The target is a MobA/VirD2-like nuclease domain-containing protein from Bacteria, and the sequence shown may be one domain of it. Relaxases of the MobA/VirD2 type nick plasmid DNA so that it can pass between cells. The structures and the outcomes below are all computed: each effect was judged from the modelled interface, and nothing was measured.

Target sequence: MAITKIHPIKSTLNLAISYIVNGEKTDEQILVSTHKCHQETAHTQFLRTQNDAGTNGTVLARHLIKSFLPGETSPEMAHQIGLELCKKILKDKYEYVLSTHIDKGHIHNHIIFNNVNMVTGKCYQSNKKSYHQIRYQSDNLCKENNLSVIDEFYESYKRKYKTNGKSWYENEQSKKGTS

The binder is a minibinder of 73 residues, and its starting sequence was as follows.

Starting binder: MFSPLIEEIRDFLEFEFGINSKEQVRMTRKVLSLAKKGNFEEAREELDKFYEKFRMPGAYIFLRLAIEWFKNQ

This is the structural model for those sequences.
């Protein structure tokens, strides 16, 4: 069962990045990817982007964690899912660091992304809607790759974005073909 | 009683590692307080005691990185 969590980083950004890229004492190699930044300088690059955008809020970045069930996937597949999740929720508009590592058989994606959108200069809006979208995209990616999800949230969210058990196409065909 | 910085780190310890028992909280706060005061050897000794008792590798790695982070402040 895959679980997602997100929290703000206000003052410990360099510590958090150091933690997620640390490959200490696993039998398998940690996987790291970055977007619009370099692993070694991501902290400074995030701050520079914030300064250039003129933002001065208290949140520097967001830490998103996606945990996978033991034995369901490989580190390589989990890393690809993490990359796709970043594409779906950040849409290439935020600097980020993604790592995938194993802790006692549990695979985790760690995503630290800048609080500032590079295109708009606006801060990421952390609210109920954005969190539900993260959960939905995460669960959908798991389903697409034959991994477990928490059924009640996914099914409830999925139904909310479909019209009452019929697709838009079926509804439009009904209008044209009314008996 | 604790700095906003120590509270942010403690919140992460609970969030990521489930550190929530009285003894776990006491020992990890001691590590952080010692490191913040510059008592790095004592902080590391307390961290080793914490690991011996609770065997939490993720928390151990994070707190070791936190001690180094305080050194570089």
């Amino acid at each position: 069962m895959a679980i997602t969590k997100i929290h703000p980083i206000k003052s410990t950004l360099n510590l958090a990045i150091s933690y997620i890229v640390n490959g200490e004492k696993t039998d398998e190699q940690i996987l790291v990817s970055t977007h619009k930044c370099h692993q070694e300088t991501a902290h400074t690059q995030f701050l520079r982007t914030q300064n250039d955008a003129g933002t001065n809020g208290t949140v520097l970045a967001r830490h998103l964690i996606k945990s996978f069930l033991p034995g369901e996937t490989s580190p390589e597949m989990a890393h690809q899912i993490g990359l796709e999740l970043c594409k779906k929720i950040l849409k290439d508009k935020y600097e980020y660091v993604l790592s995938t590592h194993i802790d006692k058989g549990h695979i985790h994606n760690h995503i630290i992304f800048n609080n500032v959108n590079m295109v708009t200069g606006k801060c990421y809006q952390s609210n109920k809607k954005s969190y539900h979208q993260i959960r939905y995209q995460s669960d959908n990616l798991c389903k697409e790759n034959n991994l477990s999800v928490i059924d009640e949230f996914y099914e409830s969210y999925k139904r909310k974005y479909k019209t009452n058990g019929k697709s838009w196409y079926e509804n439009e065909q009904s209008k044209k073909g009314t008996s | 009683m604790f700095s906003p910085l120590i509270e942010e780190i403690r919140d992460f310890l609970e969030f990521e590692f489930g550190i929530n028992s009285k003894e776990q909280v006491r020992m990890t706060r001691k590590v952080l307080s010692l490191a913040k005061k510059g008592n790095f050897e004592e902080a590391r000794e307390e961290l080793d005691k914490f690991y011996e008792k609770f065997r939490m590798p993720g928390a151990y790695i994070f707190l070791r990185l936190a001690i180094e982070w305080f050194k570089n402040q």

The site on the target combines several surfaces. Strands supply K5, I6, H7, I9, H63, I65 and H110; a helix supplies L15, A16, S18 and Y19; and loops supply K10, S11, T12, N22, K25 and K104. It is therefore a partly greasy, partly aromatic surface edged with positive charge. The binder met it with two helices, helix 1 near its start and helix 4 near its end. Each mutant below was compared with the working design, meaning the best version so far.

The first mutant carried E8T, in helix 1. In the working design, the side chain of E8 hydrogen-bonded to the backbone of the target's K10, S11 and T12 and to the side chains of S11 and T12, and it lay against all three. As for E8T, the binder ended up with much worse predicted binding, and E8 was kept. The model gave no reliable placement for T8, so its contacts can't be read. A likely reason is that threonine is shorter and lacks the negative charge that suits a loop containing K10.

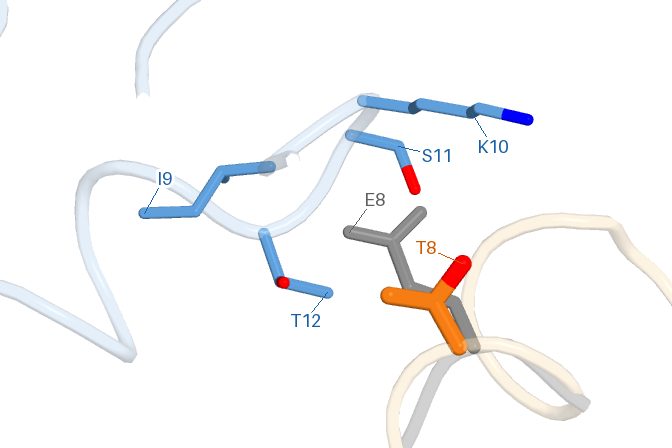
Mutation E8T laid onto the earlier design's pose, with the old side chain in gray, the new one in orange and target residues I9, K10, S11 and T12 in blue. In every panel, a dashed line is a polar contact in that particular model; some don't hold up in repeat predictions, and the text doesn't count them.

The second mutant paired E8Y with I9V, both in helix 1. E8 held the K10–T12 loop as before, while its neighbor I9 packed on the target's T12 and L15. Introducing E8Y and I9V gave a large predicted decline in binding, and neither was carried forward. Again the model was too uncertain to show new contacts. Tyrosine is bulky and uncharged, which may suit the loop poorly, but the pair doesn't show how much I9V contributed.

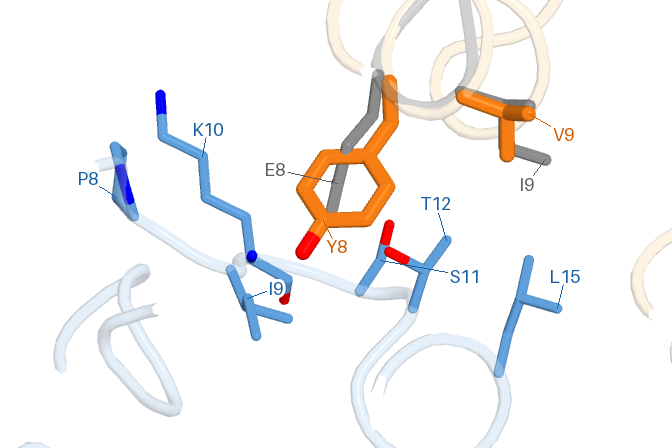
Mutations E8Y and I9V laid onto the earlier design's pose, with target residues P8, I9, K10, S11, T12 and L15.

The third mutant moved to helix 4 with F62Y and W69F. F62 packed on the target's L15 and Y19, and W69 on T12 and L15. The binding outcome, with the working design as the point of comparison, was a predicted gain, so both mutations were carried forward. Y62 kept its predecessor's contacts, F69 kept L15 but gave up T12, and the binder's L5 now touched S11. The smaller aromatic ring at 69 may simply have fitted better, though the two mutations were not separated here.

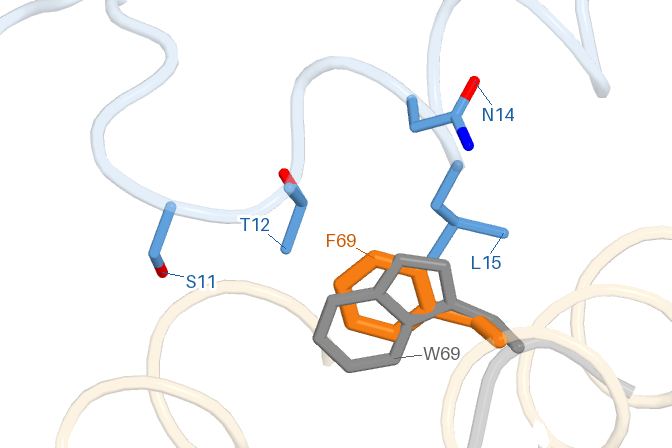
Mutation W69F, with target residues S11, T12, N14 and L15.

The next mutant combined E8S, F15Y and I61A. E8 still held the K10–T12 loop. F15, in helix 1, made a backbone hydrogen bond to the target's K5 and packed on K5, H7 and I65, while I61, in helix 4, packed on E24 and K25. Together the three mutations rendered the binder far less potent in the predictions, and all were dropped. No trustworthy contacts emerged. Serine is short and uncharged, and alanine offers little surface, so lost contact is a plausible cause, but no single mutation can be blamed.

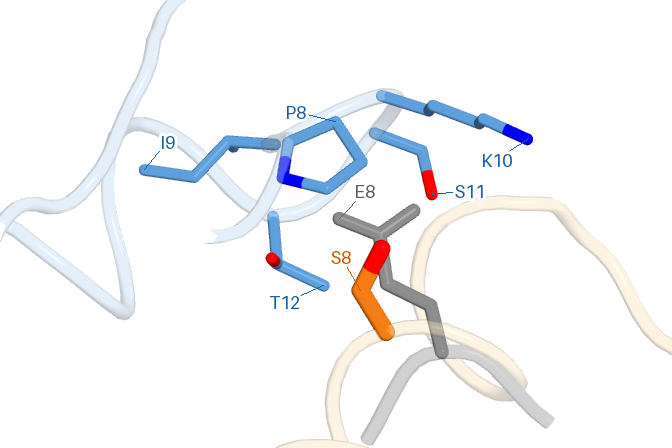
Mutation E8S laid onto the earlier design's pose, with target residues P8, I9, K10, S11 and T12.

Another mutant brought R64L and L65M into helix 4. R64 formed a salt bridge with the target's E24, and L65 packed on S18 and Y19. The binder carrying both was predicted to fall far short of the working design, which stayed as it was. The model didn't settle on a pose for either new side chain. Leucine cannot form a salt bridge, which may have contributed, but L65M changed at the same time.

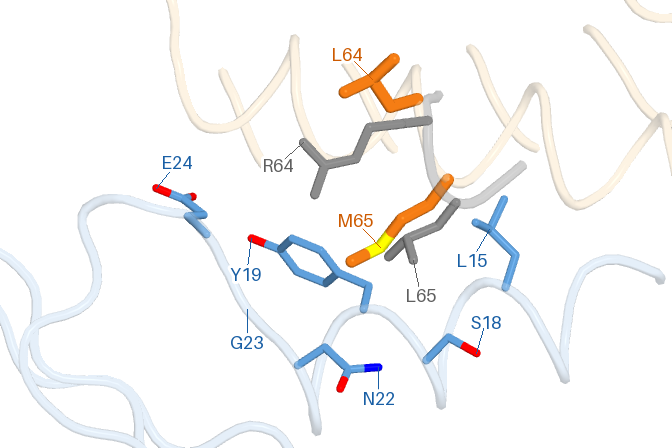
Mutations R64L and L65M, with target residues L15, S18, Y19, N22, G23 and E24.

The following mutant joined E8D in helix 1 to F69L in helix 4. E8 kept its hydrogen bonds to the K10–T12 loop, and F69 lay against the target's L15. The verdict on the pair was strongly reduced predicted binding, and both mutations were rejected. This time the contacts could be read. D8 kept the hydrogen bonds but no longer packed on S11, and L69 had no lasting contact with the target. F15 gained I6, while L5 lost S11. The shorter acid and the loss of an aromatic ring may both have cost contact, in shares that remain unknown.

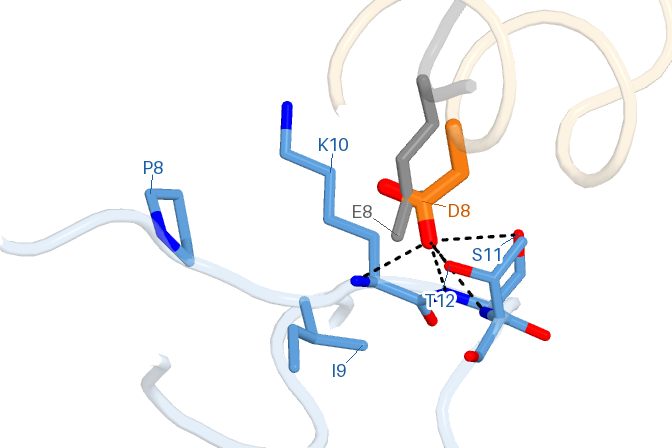
Mutation E8D, with target residues P8, I9, K10, S11 and T12.

F17Y and G58V came next. F17, in helix 1, packed on the target's Y19, and G58, in helix 4, made only slight contact with Y19 and K25. As for this pair, the binder ended up with much worse predicted binding, and the working design kept F17 and G58. Neither new residue was placed with confidence. Valine adds bulk where glycine had none, which may have crowded the spot, but F17Y could also be responsible.

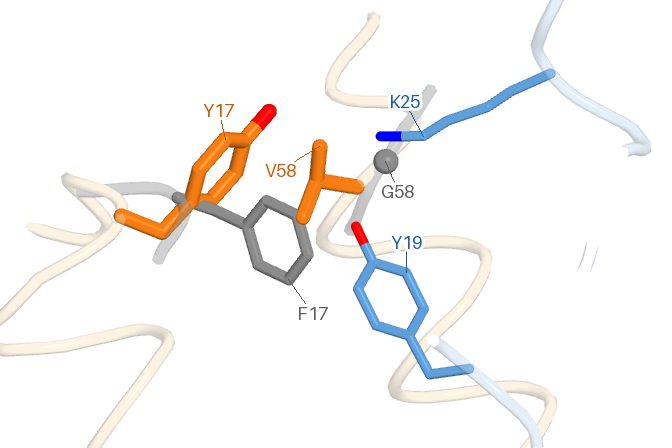
Mutations F17Y and G58V laid onto the earlier design's pose, with target residues Y19 and K25.

The next mutant carried L5I alone, near the start of helix 1, where L5 packed on the target's S11. Introducing L5I brought a predicted improvement in binding, and I5 joined the working design. The new side chain made only light contact with S11 and T12, less than leucine had made with S11. The contacts therefore don't explain the gain.

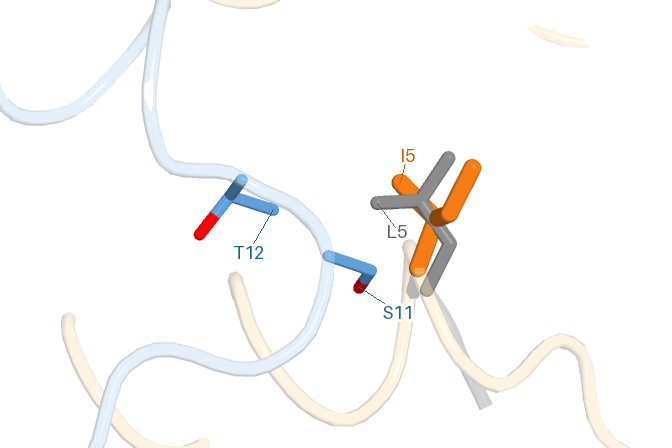
Mutation L5I, with target residues S11 and T12.

Three mutations then arrived together: R10Q and E16T in helix 1, and F70L in helix 4. R10 and F70 had no steady contact with the target, and E16 only brushed K5, Y19, I65 and H110. Measured against the working design, the binding outcome was a predicted gain, and all three were carried forward. T16 now packed on I65, while Q10 and L70 still had no steady contact. Elsewhere F12 gained A16, and F15 gained I6 and H63, while I9 lost T12 and I61 lost E24. Threonine's methyl group may suit greasy I65 better than a charged side chain does, though the gain belongs to the set.

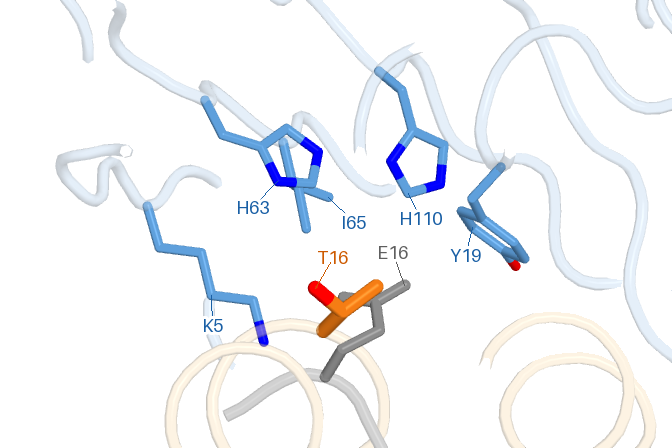
Mutation E16T, with target residues K5, Y19, H63, I65 and H110.

A further mutant combined I5L, Y62W and F69Y. I5 lightly touched the target's S11 and T12, Y62 packed on L15 and Y19, and F69 packed on T12 and L15. The trio rendered the binder far less potent by prediction, so the working design was unchanged. No dependable contacts could be read for the new residues. Tryptophan's extra size at 62 is one possible cause, but the three were not tested apart.

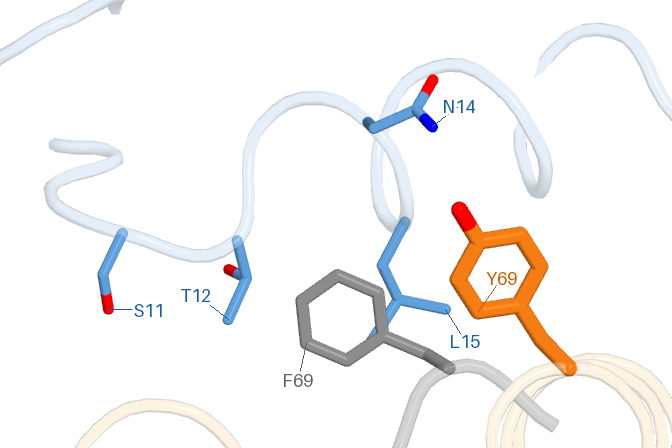
Mutation F69Y laid onto the earlier design's pose, with target residues S11, T12, N14 and L15.

The next mutant carried F15Q alone. F15 made its backbone hydrogen bond to the target's K5 and packed on K5, I6, H7, H63 and I65. The binder carrying F15Q was predicted to match the working design, which kept F15. Q15 preserved the backbone hydrogen bond but packed only on H7, while I9 regained T12. A hydrogen bond that doesn't depend on the side chain may help explain why so much lost packing cost so little.

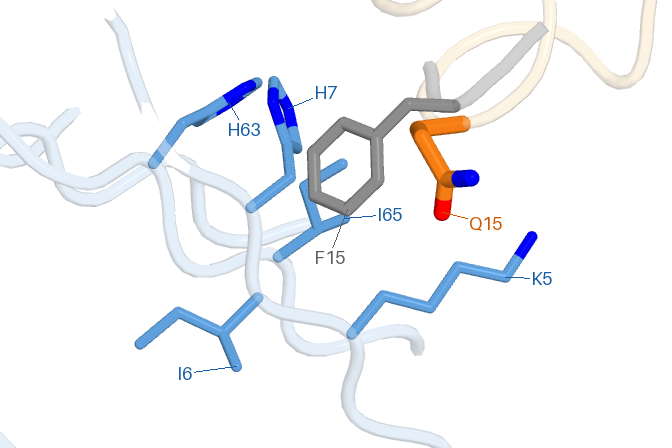
Mutation F15Q, with target residues K5, I6, H7, H63 and I65.

T16P followed, replacing the threonine that packed on the target's I65. The verdict was sharply reduced predicted binding, and T16 stayed. The model offered no confident position for P16. Proline fits poorly within a helix, so the likely fault was damage to helix 1 itself.

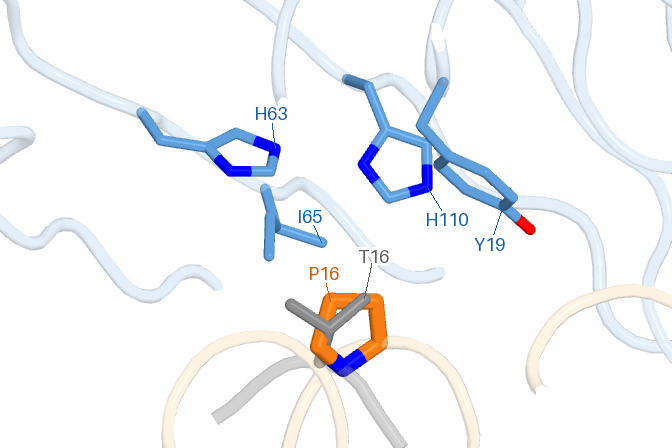
Mutation T16P, with target residues Y19, H63, I65 and H110.

The next mutant paired I5L with F15L, both in helix 1. I5 grazed the target's S11 and T12, and F15 had its backbone hydrogen bond to K5 and its packing on K5, I6, H7, H63 and I65. As for this pair, the binder ended up with worse predicted binding, and neither mutation was kept. L5 made the same light contacts as I5. L15 kept the backbone hydrogen bond and H7 only, I9 regained T12, and L65 lost S18. Since Q15 had kept the same contacts without a predicted loss, the contacts at 15 alone don't account for this result.

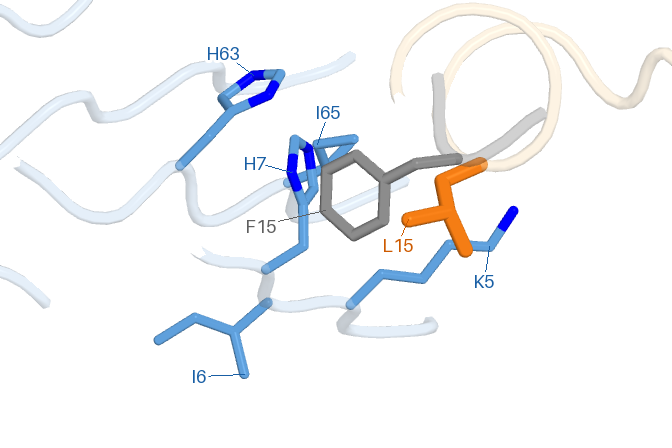
Mutation F15L, with target residues K5, I6, H7, H63 and I65.

Another triple mutant carried E8D, R64L and L65F. E8 held the K10–T12 loop, R64 now sat close to the target's K25, a like charge, and L65 packed on S18 and Y19. Introducing the three produced a large predicted decline in binding, and the working design stood. None of the new side chains had a reliable pose. Removing the like charge at 64 did not rescue the set, and the larger ring at 65 may have fitted badly, but the causes can't be separated.

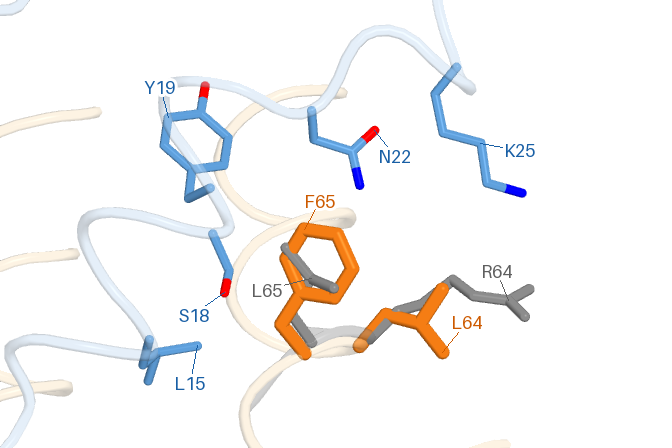
Mutations R64L and L65F laid onto the earlier design's pose, with target residues L15, S18, Y19, N22 and K25.

Y62F was then tried alone, at the helix 4 position where Y62 packed on the target's L15 and Y19. Set beside the working design, the predicted binding outcome was a wash, and Y62 stayed. F62 packed on the same two residues. The ring seems to provide the useful contact, with the hydroxyl adding little.

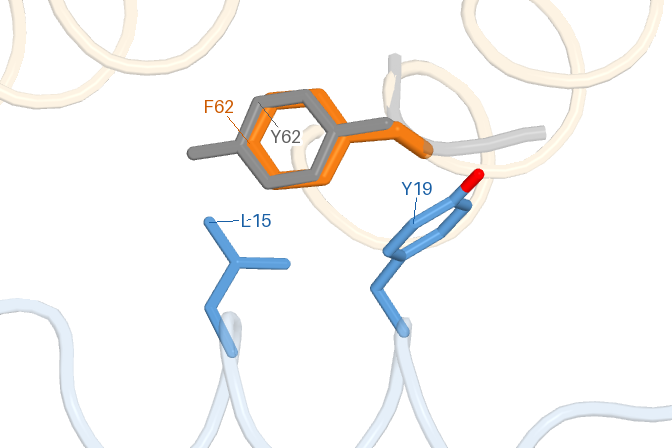
Mutation Y62F, with target residues L15 and Y19.

The next mutant combined E8A in helix 1 with A66I in helix 4. E8 held its loop, and A66 packed on the target's L15. The two mutations rendered the binder far less potent in the predictions, and both were discarded. The model was too unsure to show replacement contacts. Alanine cannot make the hydrogen bonds that E8's side chain made, a probable part of the loss, although the added bulk at 66 may matter too.

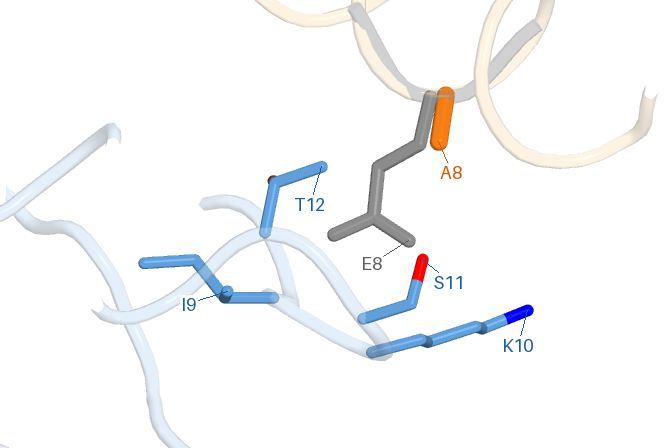
Mutation E8A laid onto the earlier design's pose, with target residues I9, K10, S11 and T12.

I9Y and F12Q came as a pair in helix 1. I9 packed on the target's L15, and F12 on A16, Y19 and H63. The binder carrying both was predicted to perform far below the working design, which kept I9 and F12. No firm contacts could be assigned to either replacement. A polar side chain at 12 and a bulkier one at 9 may both suit this greasy patch poorly, but the pair doesn't divide the blame.

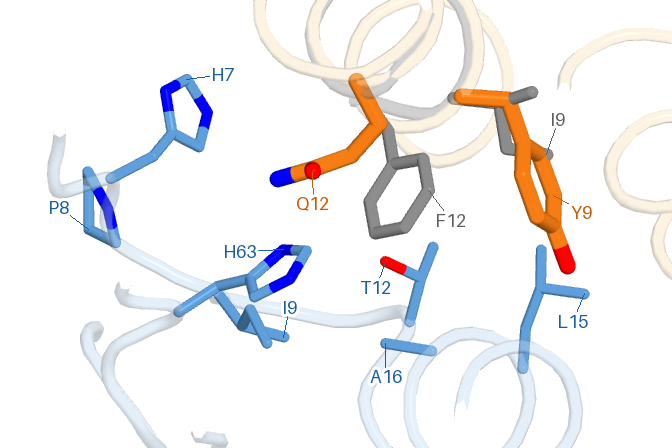
Mutations I9Y and F12Q laid onto the earlier design's pose, with target residues H7, P8, I9, T12, L15, A16 and H63.

F12Q was also tested alone, against the same F12 contacts with A16, Y19 and H63. The verdict was reduced predicted binding, though a smaller loss than with I9Y alongside, and F12 remained. Q12 gained a hydrogen bond to H63 but lost the packing on all three residues. That one polar contact probably did not repay the lost aromatic surface.

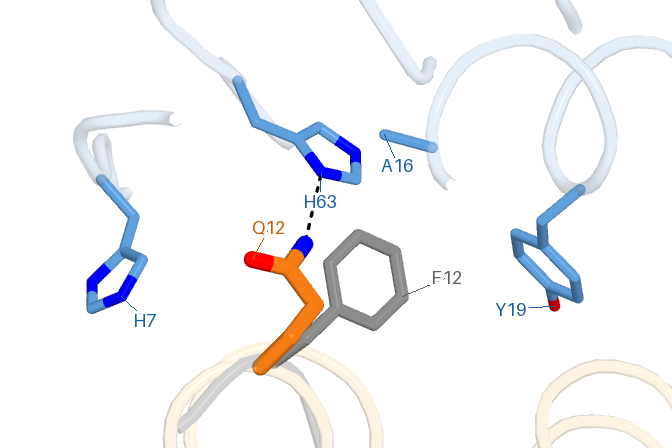
Mutation F12Q, with target residues H7, A16, Y19 and H63.

The overall best was therefore the design carrying L5I, R10Q, E16T, F62Y, W69F and F70L. It was predicted to bind far better than the start, with a confidently modelled interface.

Final binder: MFSPIIEEIQDFLEFTFGINSKEQVRMTRKVLSLAKKGNFEEAREELDKFYEKFRMPGAYIYLRLAIEFLKNQ

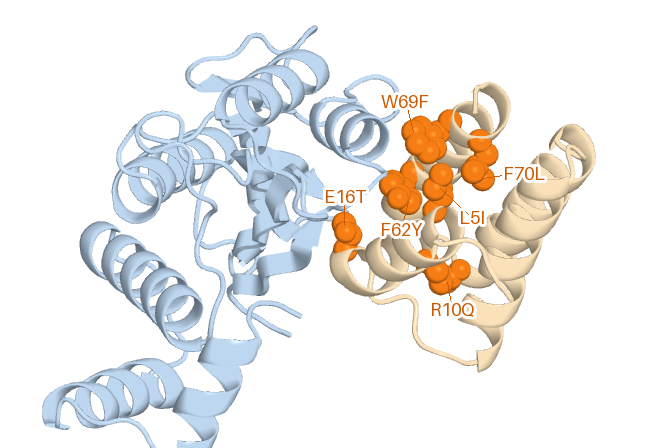
The whole final complex, with the target in pale blue, the binder in pale orange and the side chains that differ from the start as orange spheres.

What the predictions favor for this target is, first, a glutamate at 8 to hold the K10–T12 loop. Threonine alone was predicted to be much worse, and the groups containing tyrosine, serine, alanine or even aspartate fared no better, so both charge and length seem to matter. Next comes a greasy and aromatic face against the target's L15, A16, Y19 and H63. Position 12 favors phenylalanine over glutamine. Position 62 accepts phenylalanine or tyrosine equally, while tryptophan appeared only in a failing group. At 69, phenylalanine belonged to a successful pair, and leucine and tyrosine only to losing groups. I9, F17, L65 and A66 also pack here, and replacements were predicted to do badly, but always in company, so their individual needs remain uncertain.

Position 15 is more forgiving: its backbone hydrogen bond to K5 survived the change to glutamine with little predicted cost. Position 5 favors isoleucine over leucine, for reasons the contacts don't reveal. At 16, a small threonine against I65 came with a gain, and proline is to be avoided. R64 is unresolved, since leucine there was tried only alongside changes at 65. Overall, the predictions favor keeping the long acid at the loop, keeping aromatic rings at 12 and 62, and leaving helix 1 unbroken.